Scientist: The target is an acyl dehydratase: MSIRYLDAIEDGESGVTGTFEVTEADVVGFAGQYDPQPFHLDDAAARDTLFGRLAASGWHTTAIANRLLVNDWLHDAAVAGAEGFDNLRWRRPVYPGDVLRCRYAVTGRRASPDPRFGVLSVAVEVLNQDDDTVMSLEWLPWIARAGDASV

The starting design is a 65-residue minibinder: MTLEELNEAFAEALKELEDIDDFVEFLKRRYPGYSEEELVEALKRHAKNVSLRREGGKVYLSVAY

Predicted structure:
Amino acid sequence: MSIRYLDAIEDGESGVTGTFEVTEADVVGFAGQYDPQPFHLDDAAARDTLFGRLAASGWHTTAIANRLLVNDWLHDAAVAGAEGFDNLRWRRPVYPGDVLRCRYAVTGRRASPDPRFGVLSVAVEVLNQDDDTVMSLEWLPWIARAGDASV
Amino acid sequence: MTLEELNEAFAEALKELEDIDDFVEFLKRRYPGYSEEELVEALKRHAKNVSLRREGGKVYLSVAY
């Protein structure tokens, strides 16, 4: 359990995660389970699309973003989960061999209905190896406040 | 305009454009001999995972990912 409670995370806190290399096996594996469009499964089928080659599902990019944020940023915070996200946009294709990372910034916060938690607003951009934005969203994690539940 | 030409142009646009939704404006510069209507029709004919919308006098590309 992380020890950074809500008040230890300031508005304007920002950073960049480590990287995640997308592989063809990952693309086909994810799409086979969660987004079995031919152009996410088969390079020949993808050549009949604007992509011109096998491309990852946008949902796959979204899952990678979550992994990077959890592992590299909020691993030491009292995260209770997330309310969801707003304004998810997939902006560019992601191909096998692409190397992704997230840039994030806390843009605000609000109270949750449960006073034990607050909700952060986090601007997230997923960048590829060329620093192009492939996806953007506003992430809404719930973070516990420090409290004296036992005393 | 062929799917191969569109695929090549898309790969070029990915290197040059900050926002790939501006792809039709890129095509207009890359292929000045085609009208906007011809470019839009080629995209609709050949590229299964796109839609096109007009906002403020520009045609924007939406790509299904």

How does it sit?

Colleague: Binder F10, F23, A47, V50 and V63 gather around target loop residues L50 and F51. The binder's terminal Y65 lies against target F51 and W90 through P93. Nothing here is measured: structures and binding effects alike are model predictions.

Scientist: Each trial alters the best design so far, the template. Does N49→M/Y65→L gain or lose affinity?

Colleague: Neither, by prediction. In the binder's loops, M49 adds target T49 and F51 to its F39 contact. L65 keeps target F51, W90 and P93 but loses tyrosine's hydrogen bonds to the R91 and R92 backbone. Gains and losses may cancel.

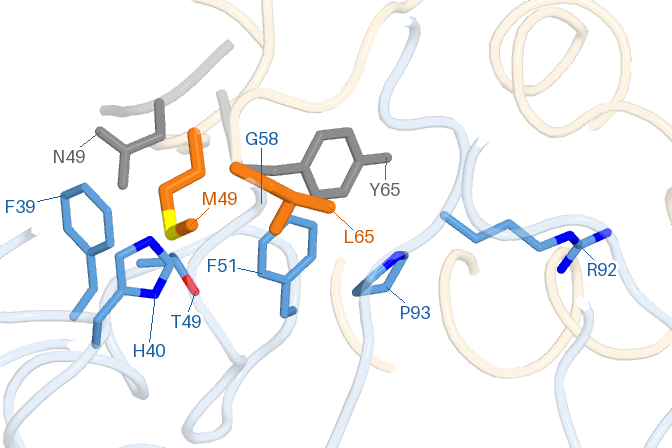
N49→M/Y65→L near target F39, F51 and P93, with old side chains gray, new ones orange and target residues blue. Throughout, dashed lines are the polar contacts of just the one model drawn; only those that persist from model to model count as bonds in the text.

Scientist: Classify the effect of D21→E on binding.

Colleague: Predicted to be about unchanged. Neither acid makes steady target contact from this loop position.

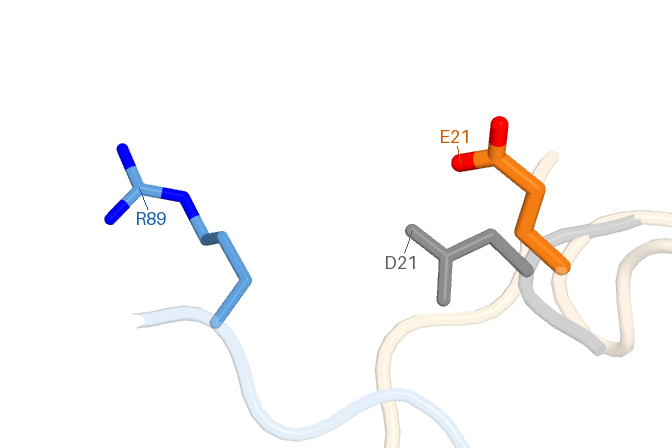
D21→E with target R89.

Scientist: Evaluate I20→L/H46→A.

Colleague: No discernible effect on computed affinity. Binder loop residue 20 goes from grazing target R91 to resting against R92. Position 46, in the third helix, only brushes target D48 either way.

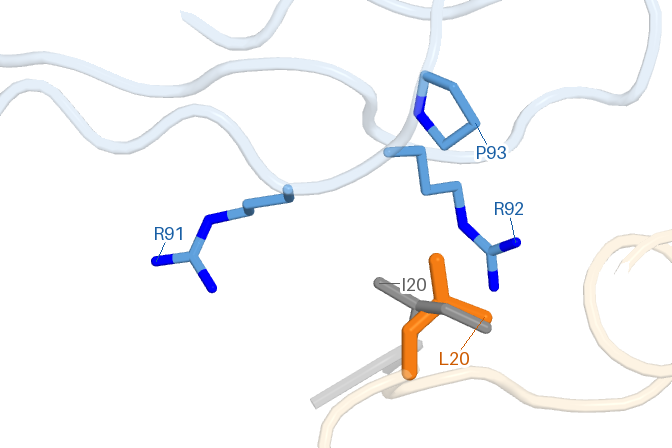
I20→L with target R91, R92 and P93.

Scientist: What does I20→E do to affinity?

Colleague: Reduces it, the model says. Isoleucine skims target R91, while the glutamate variant has no reliable placement. Nearby arginines don't guarantee that an acid helps; this spot may prefer a nonpolar side chain.

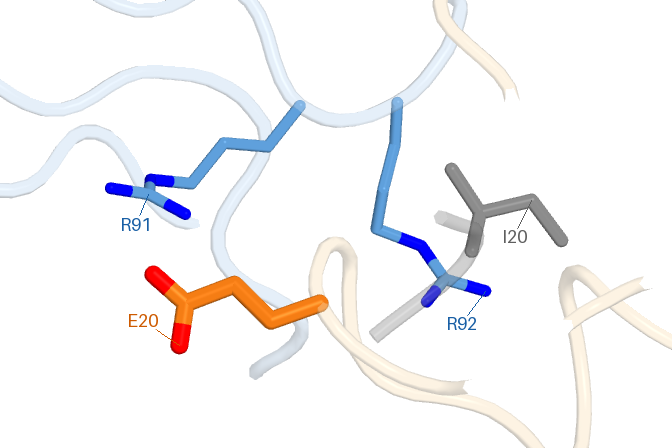
I20→E laid onto the template's pose, with target R91 and R92.

Scientist: Is N7→Q/I20→V better, worse or the same?

Colleague: Better in prediction, so it becomes the template. In the binder's first helix, N7 hydrogen-bonds to the backbone of target T49 and L50; the longer Q7 bonds to that of R47 and T49 and lies against L50 and G52. Binder V20 meets target R92. Either substitution could be responsible.

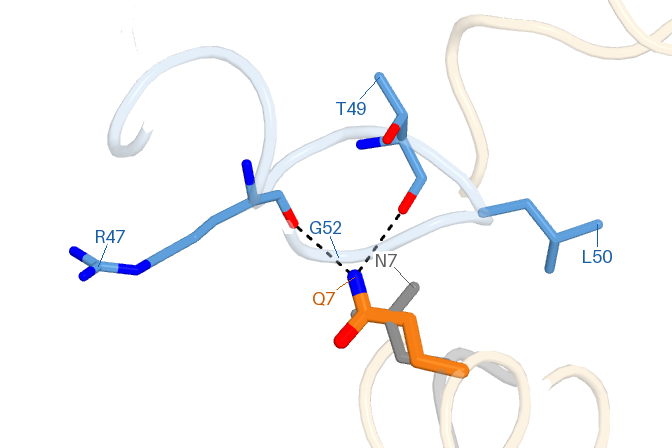
N7→Q with target R47, T49, L50 and G52.

Scientist: Is the effect of V20→P/Y31→F positive, negative or null?

Colleague: Null, as modelled. Proline preserves valine's contact with target R92, and binder loop residue 31 makes no lasting target contact with either ring.

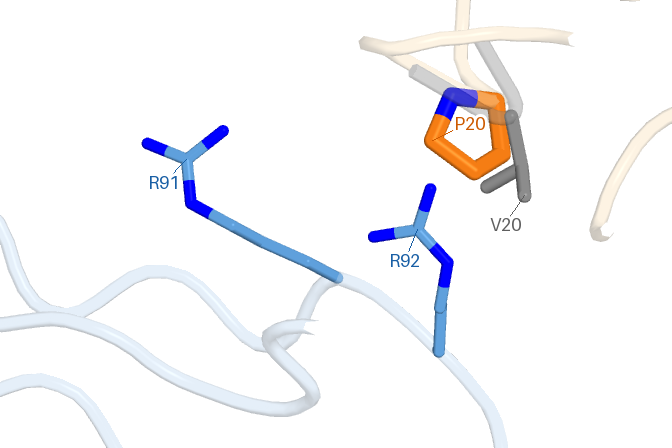
V20→P with target R91 and R92.

Scientist: Does A47→L/Y65→I gain or lose affinity?

Colleague: It is predicted to lose a great deal, with no trustworthy pose. Binder A47 normally nestles against target L50, so leucine may crowd that spot, while isoleucine lacks Y65's ring and hydroxyl. The two effects can't be separated.

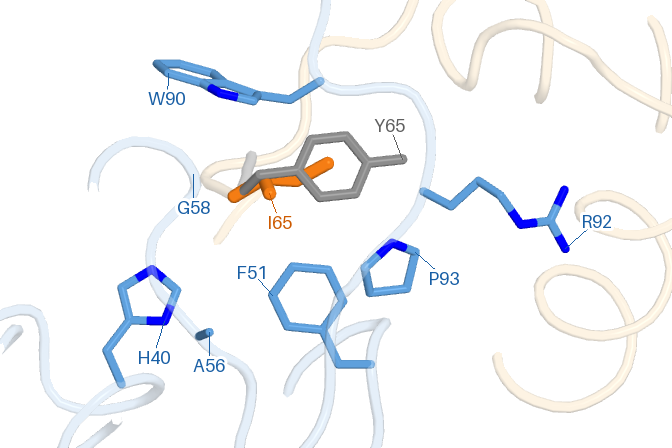
Y65→I with target F51, W90, R92 and P93.

Scientist: How would you classify L14→V/Y65→V?

Colleague: Decreased predicted binding. In the first helix, binder V14 retains its contacts with target R92 and P93. V65 touches only target G58 and W90, giving up F51 and R91 through P93. That makes position 65 the likelier cause, though it isn't isolated.

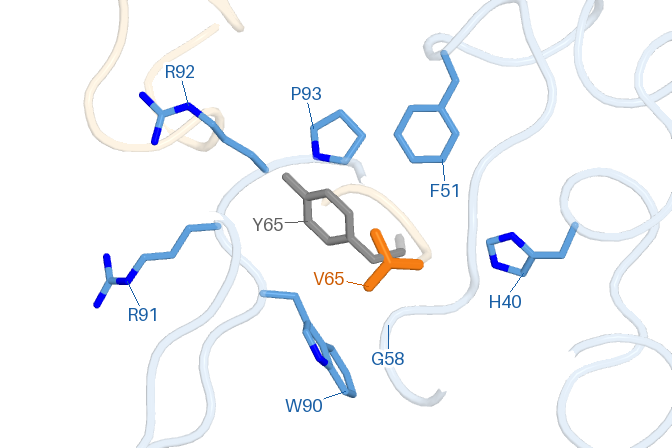
Y65→V with target F51, G58, W90 and P93.

Scientist: Evaluate E18→D for affinity.

Colleague: No clear computed effect. Binder loop residue 18 goes from brushing target R92 to bonding with it through its backbone, but binder Y65 loses its backbone bond to target G58, perhaps an even trade.

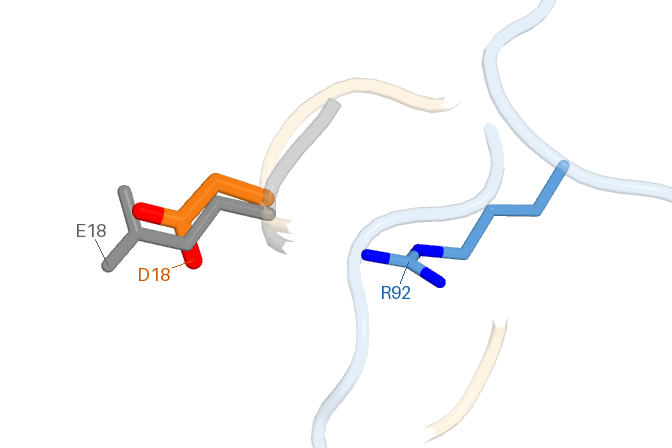
E18→D with target R92.

Scientist: What does V63→L do?

Colleague: It reduces predicted affinity. This residue in the binder's second strand switches from target F51 to L50. Binder F10, K48 and Y65 also lose contacts, suggesting that the longer side chain disturbs its neighbors' fit.

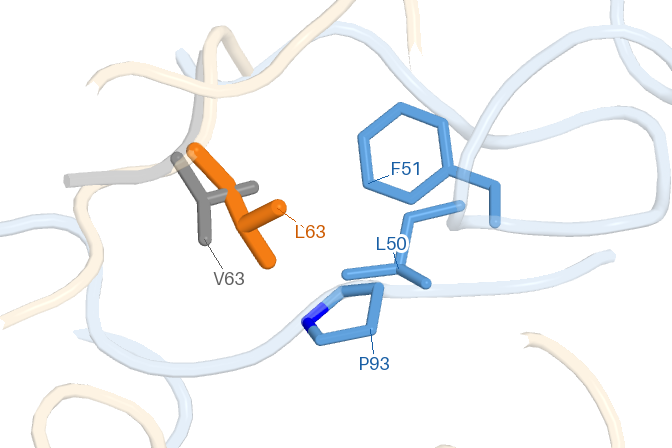
V63→L with target L50, F51 and P93.

Scientist: Is K48→S better, worse or the same?

Colleague: Modelled as better, and it is carried forward. This binder loop residue already touches target D48 and pairs with it backbone to backbone. Serine keeps both contacts and adds a hydrogen bond to that backbone, which its short hydroxyl side chain seems well placed to reach.

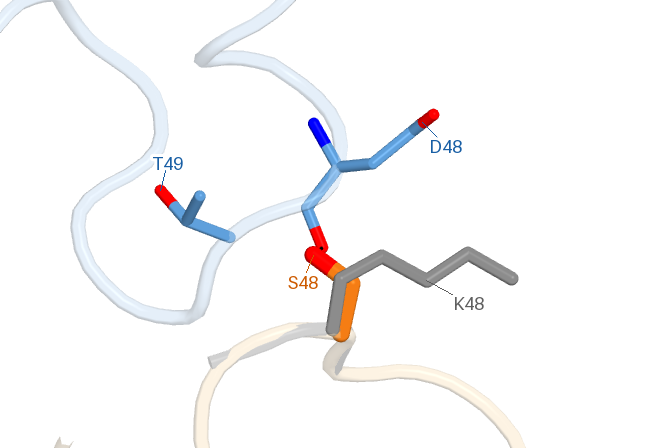
K48→S with target D48 and T49.

Scientist: Is L3→V/F23→L positive, negative or null?

Colleague: Strongly negative in the prediction. In the binder's first helix, residue 3 leaves target D48 and just grazes R47. In the second, residue 23 almost loses target L50. Both smaller side chains seem to fall short, and either could account for the drop.

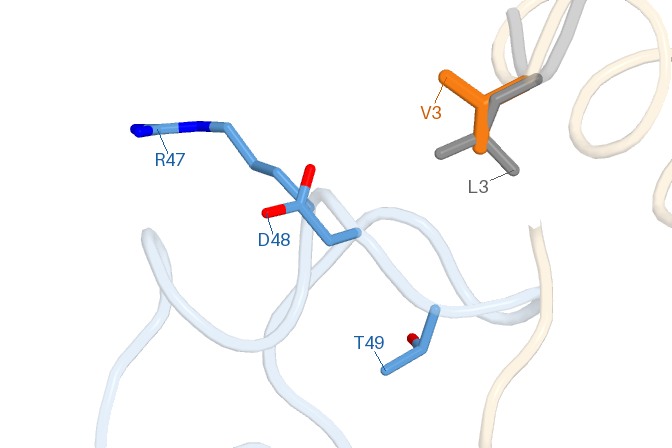
L3→V with target R47, D48 and T49.

Scientist: Does F10→V/N49→S gain or lose?

Colleague: It loses heavily in computed affinity, and its placement is uncertain. In the template, binder F10 spans target L50, F51 and P93, while binder N49 touches target T49 and bonds to the L50 backbone. Shortening both plausibly removes nonpolar and polar support together.

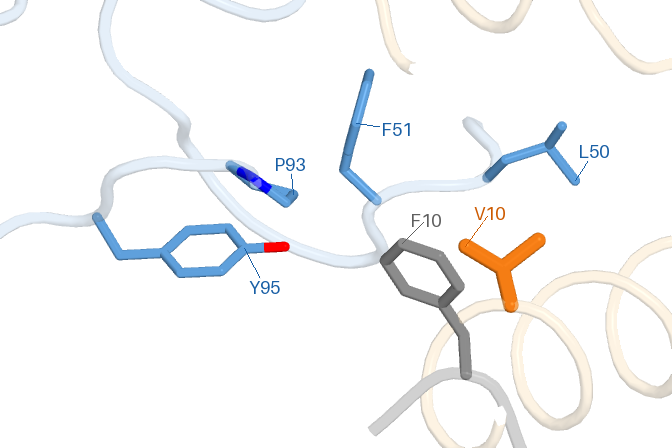
F10→V with target L50, F51, P93 and Y95.

Scientist: Classify Y65→F.

Colleague: Predicted binding is decreased. The ring keeps its neighbors, but the hydrogen bond to the target R91 backbone goes, and a new backbone bond to target H40 appears. The hydroxyl probably matters. Leucine lacks it too and holds level, but only alongside N49→M, which may compensate.

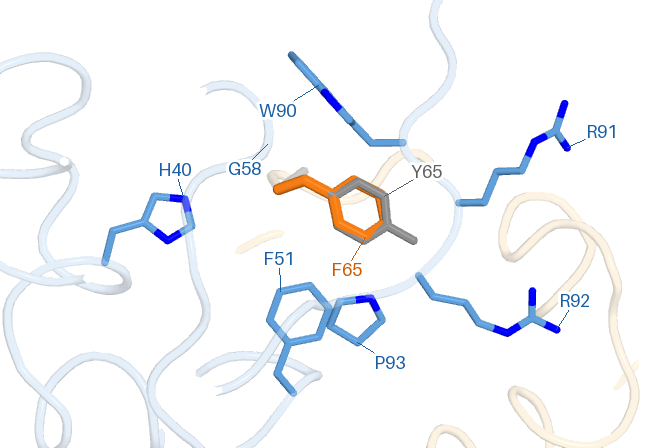
Y65→F with target H40, F51, W90 and R91.

Scientist: Evaluate L61→W.

Colleague: No discernible effect on predicted affinity. In the binder's second strand, leucine scarcely reaches target L50, and tryptophan has no steady contact. New contacts elsewhere, including a salt bridge from binder D19 to target R91, bring no evident benefit.

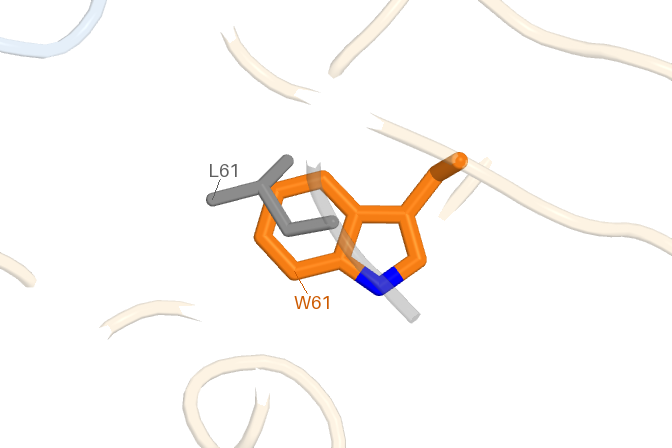
L61→W, with the old binder laid onto the new pose and no target residue close enough to draw.

Scientist: What does L17→K do to affinity?

Colleague: Raises it in the model, giving a new template. This binder loop residue keeps its backbone bond to target R92, and now also forms a salt bridge with D132 and a hydrogen bond to the D130 backbone. A long, positive side chain appears to suit that acidic loop.

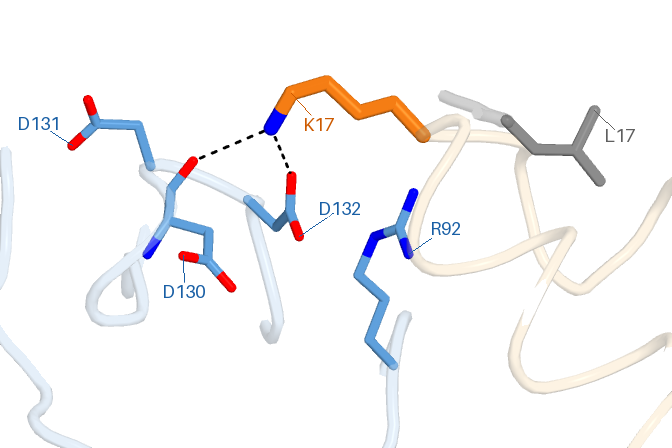
L17→K with target R92, D130 and D132.

Scientist: Is E18→P better, worse or the same?

Colleague: Far worse, by prediction. In this template, binder E18 bonds through its backbone to target R92; proline only skims R91 and R92. Binder K17 also loses target D130, and binder V20 loses R92. Proline's rigid ring probably reshapes the loop.

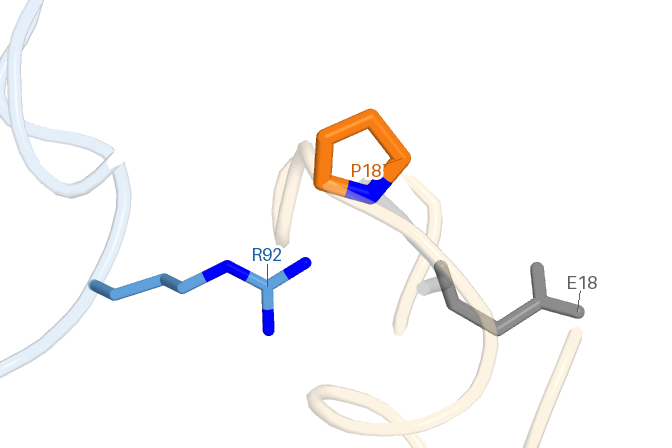
E18→P with target R92, the old binder laid onto the new pose.

Scientist: Is H46→K/V63→P positive, negative or null?

Colleague: Positive, as computed, and both are kept. Binder residue 46 still just brushes target D48, and P63 stays against target F51, as valine does. Binder L61 gains target L50, but binder R53 approaches the like-charged target R89. These contacts don't clearly explain the gain or credit either substitution.

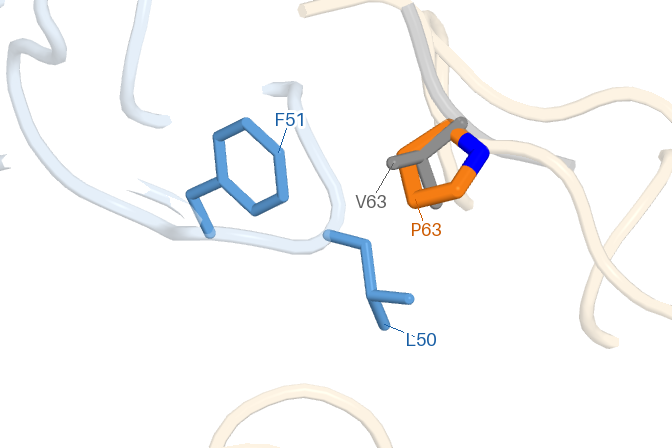
V63→P with target L50 and F51.

Scientist: Which design is best overall?

Colleague: That one, carrying N7→Q/L17→K/I20→V/H46→K/K48→S/V63→P. It is predicted to bind far better than the start, with a confidently modelled interface.

Its sequence is: MTLEELQEAFAEALKEKEDVDDFVEFLKRRYPGYSEEELVEALKRKASNVSLRREGGKVYLSPAY

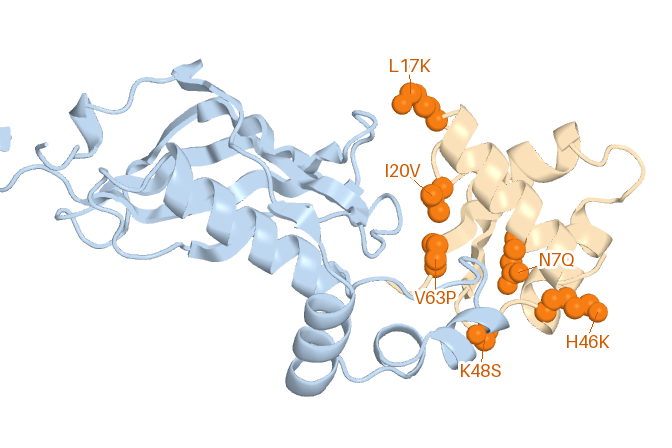
The final complex, with the target pale blue, the binder pale orange and side chains that differ from the start as orange spheres.

Scientist: What does this target want from a binder?

Colleague: The predictions favor nonpolar cover for target L50, F51 and P93, supplied by aromatic binder F10 and F23 and a compact residue at 63. Tyrosine at 65 adds both a broad ring and a bond to the target R91 backbone.

Around that center, they favor polar groups that reach the target backbone, from binder S48 and probably Q7, and a lysine at 17 facing target D132. Binder position 20 accepts several nonpolar side chains.

They disfavor glutamate at binder position 20, proline at 18, leucine at 63 and phenylalanine at 65. Shrinking binder L3, F10, F23 or N49, enlarging A47, or putting valine or isoleucine at 65 also looks risky, though that evidence comes only from paired substitutions.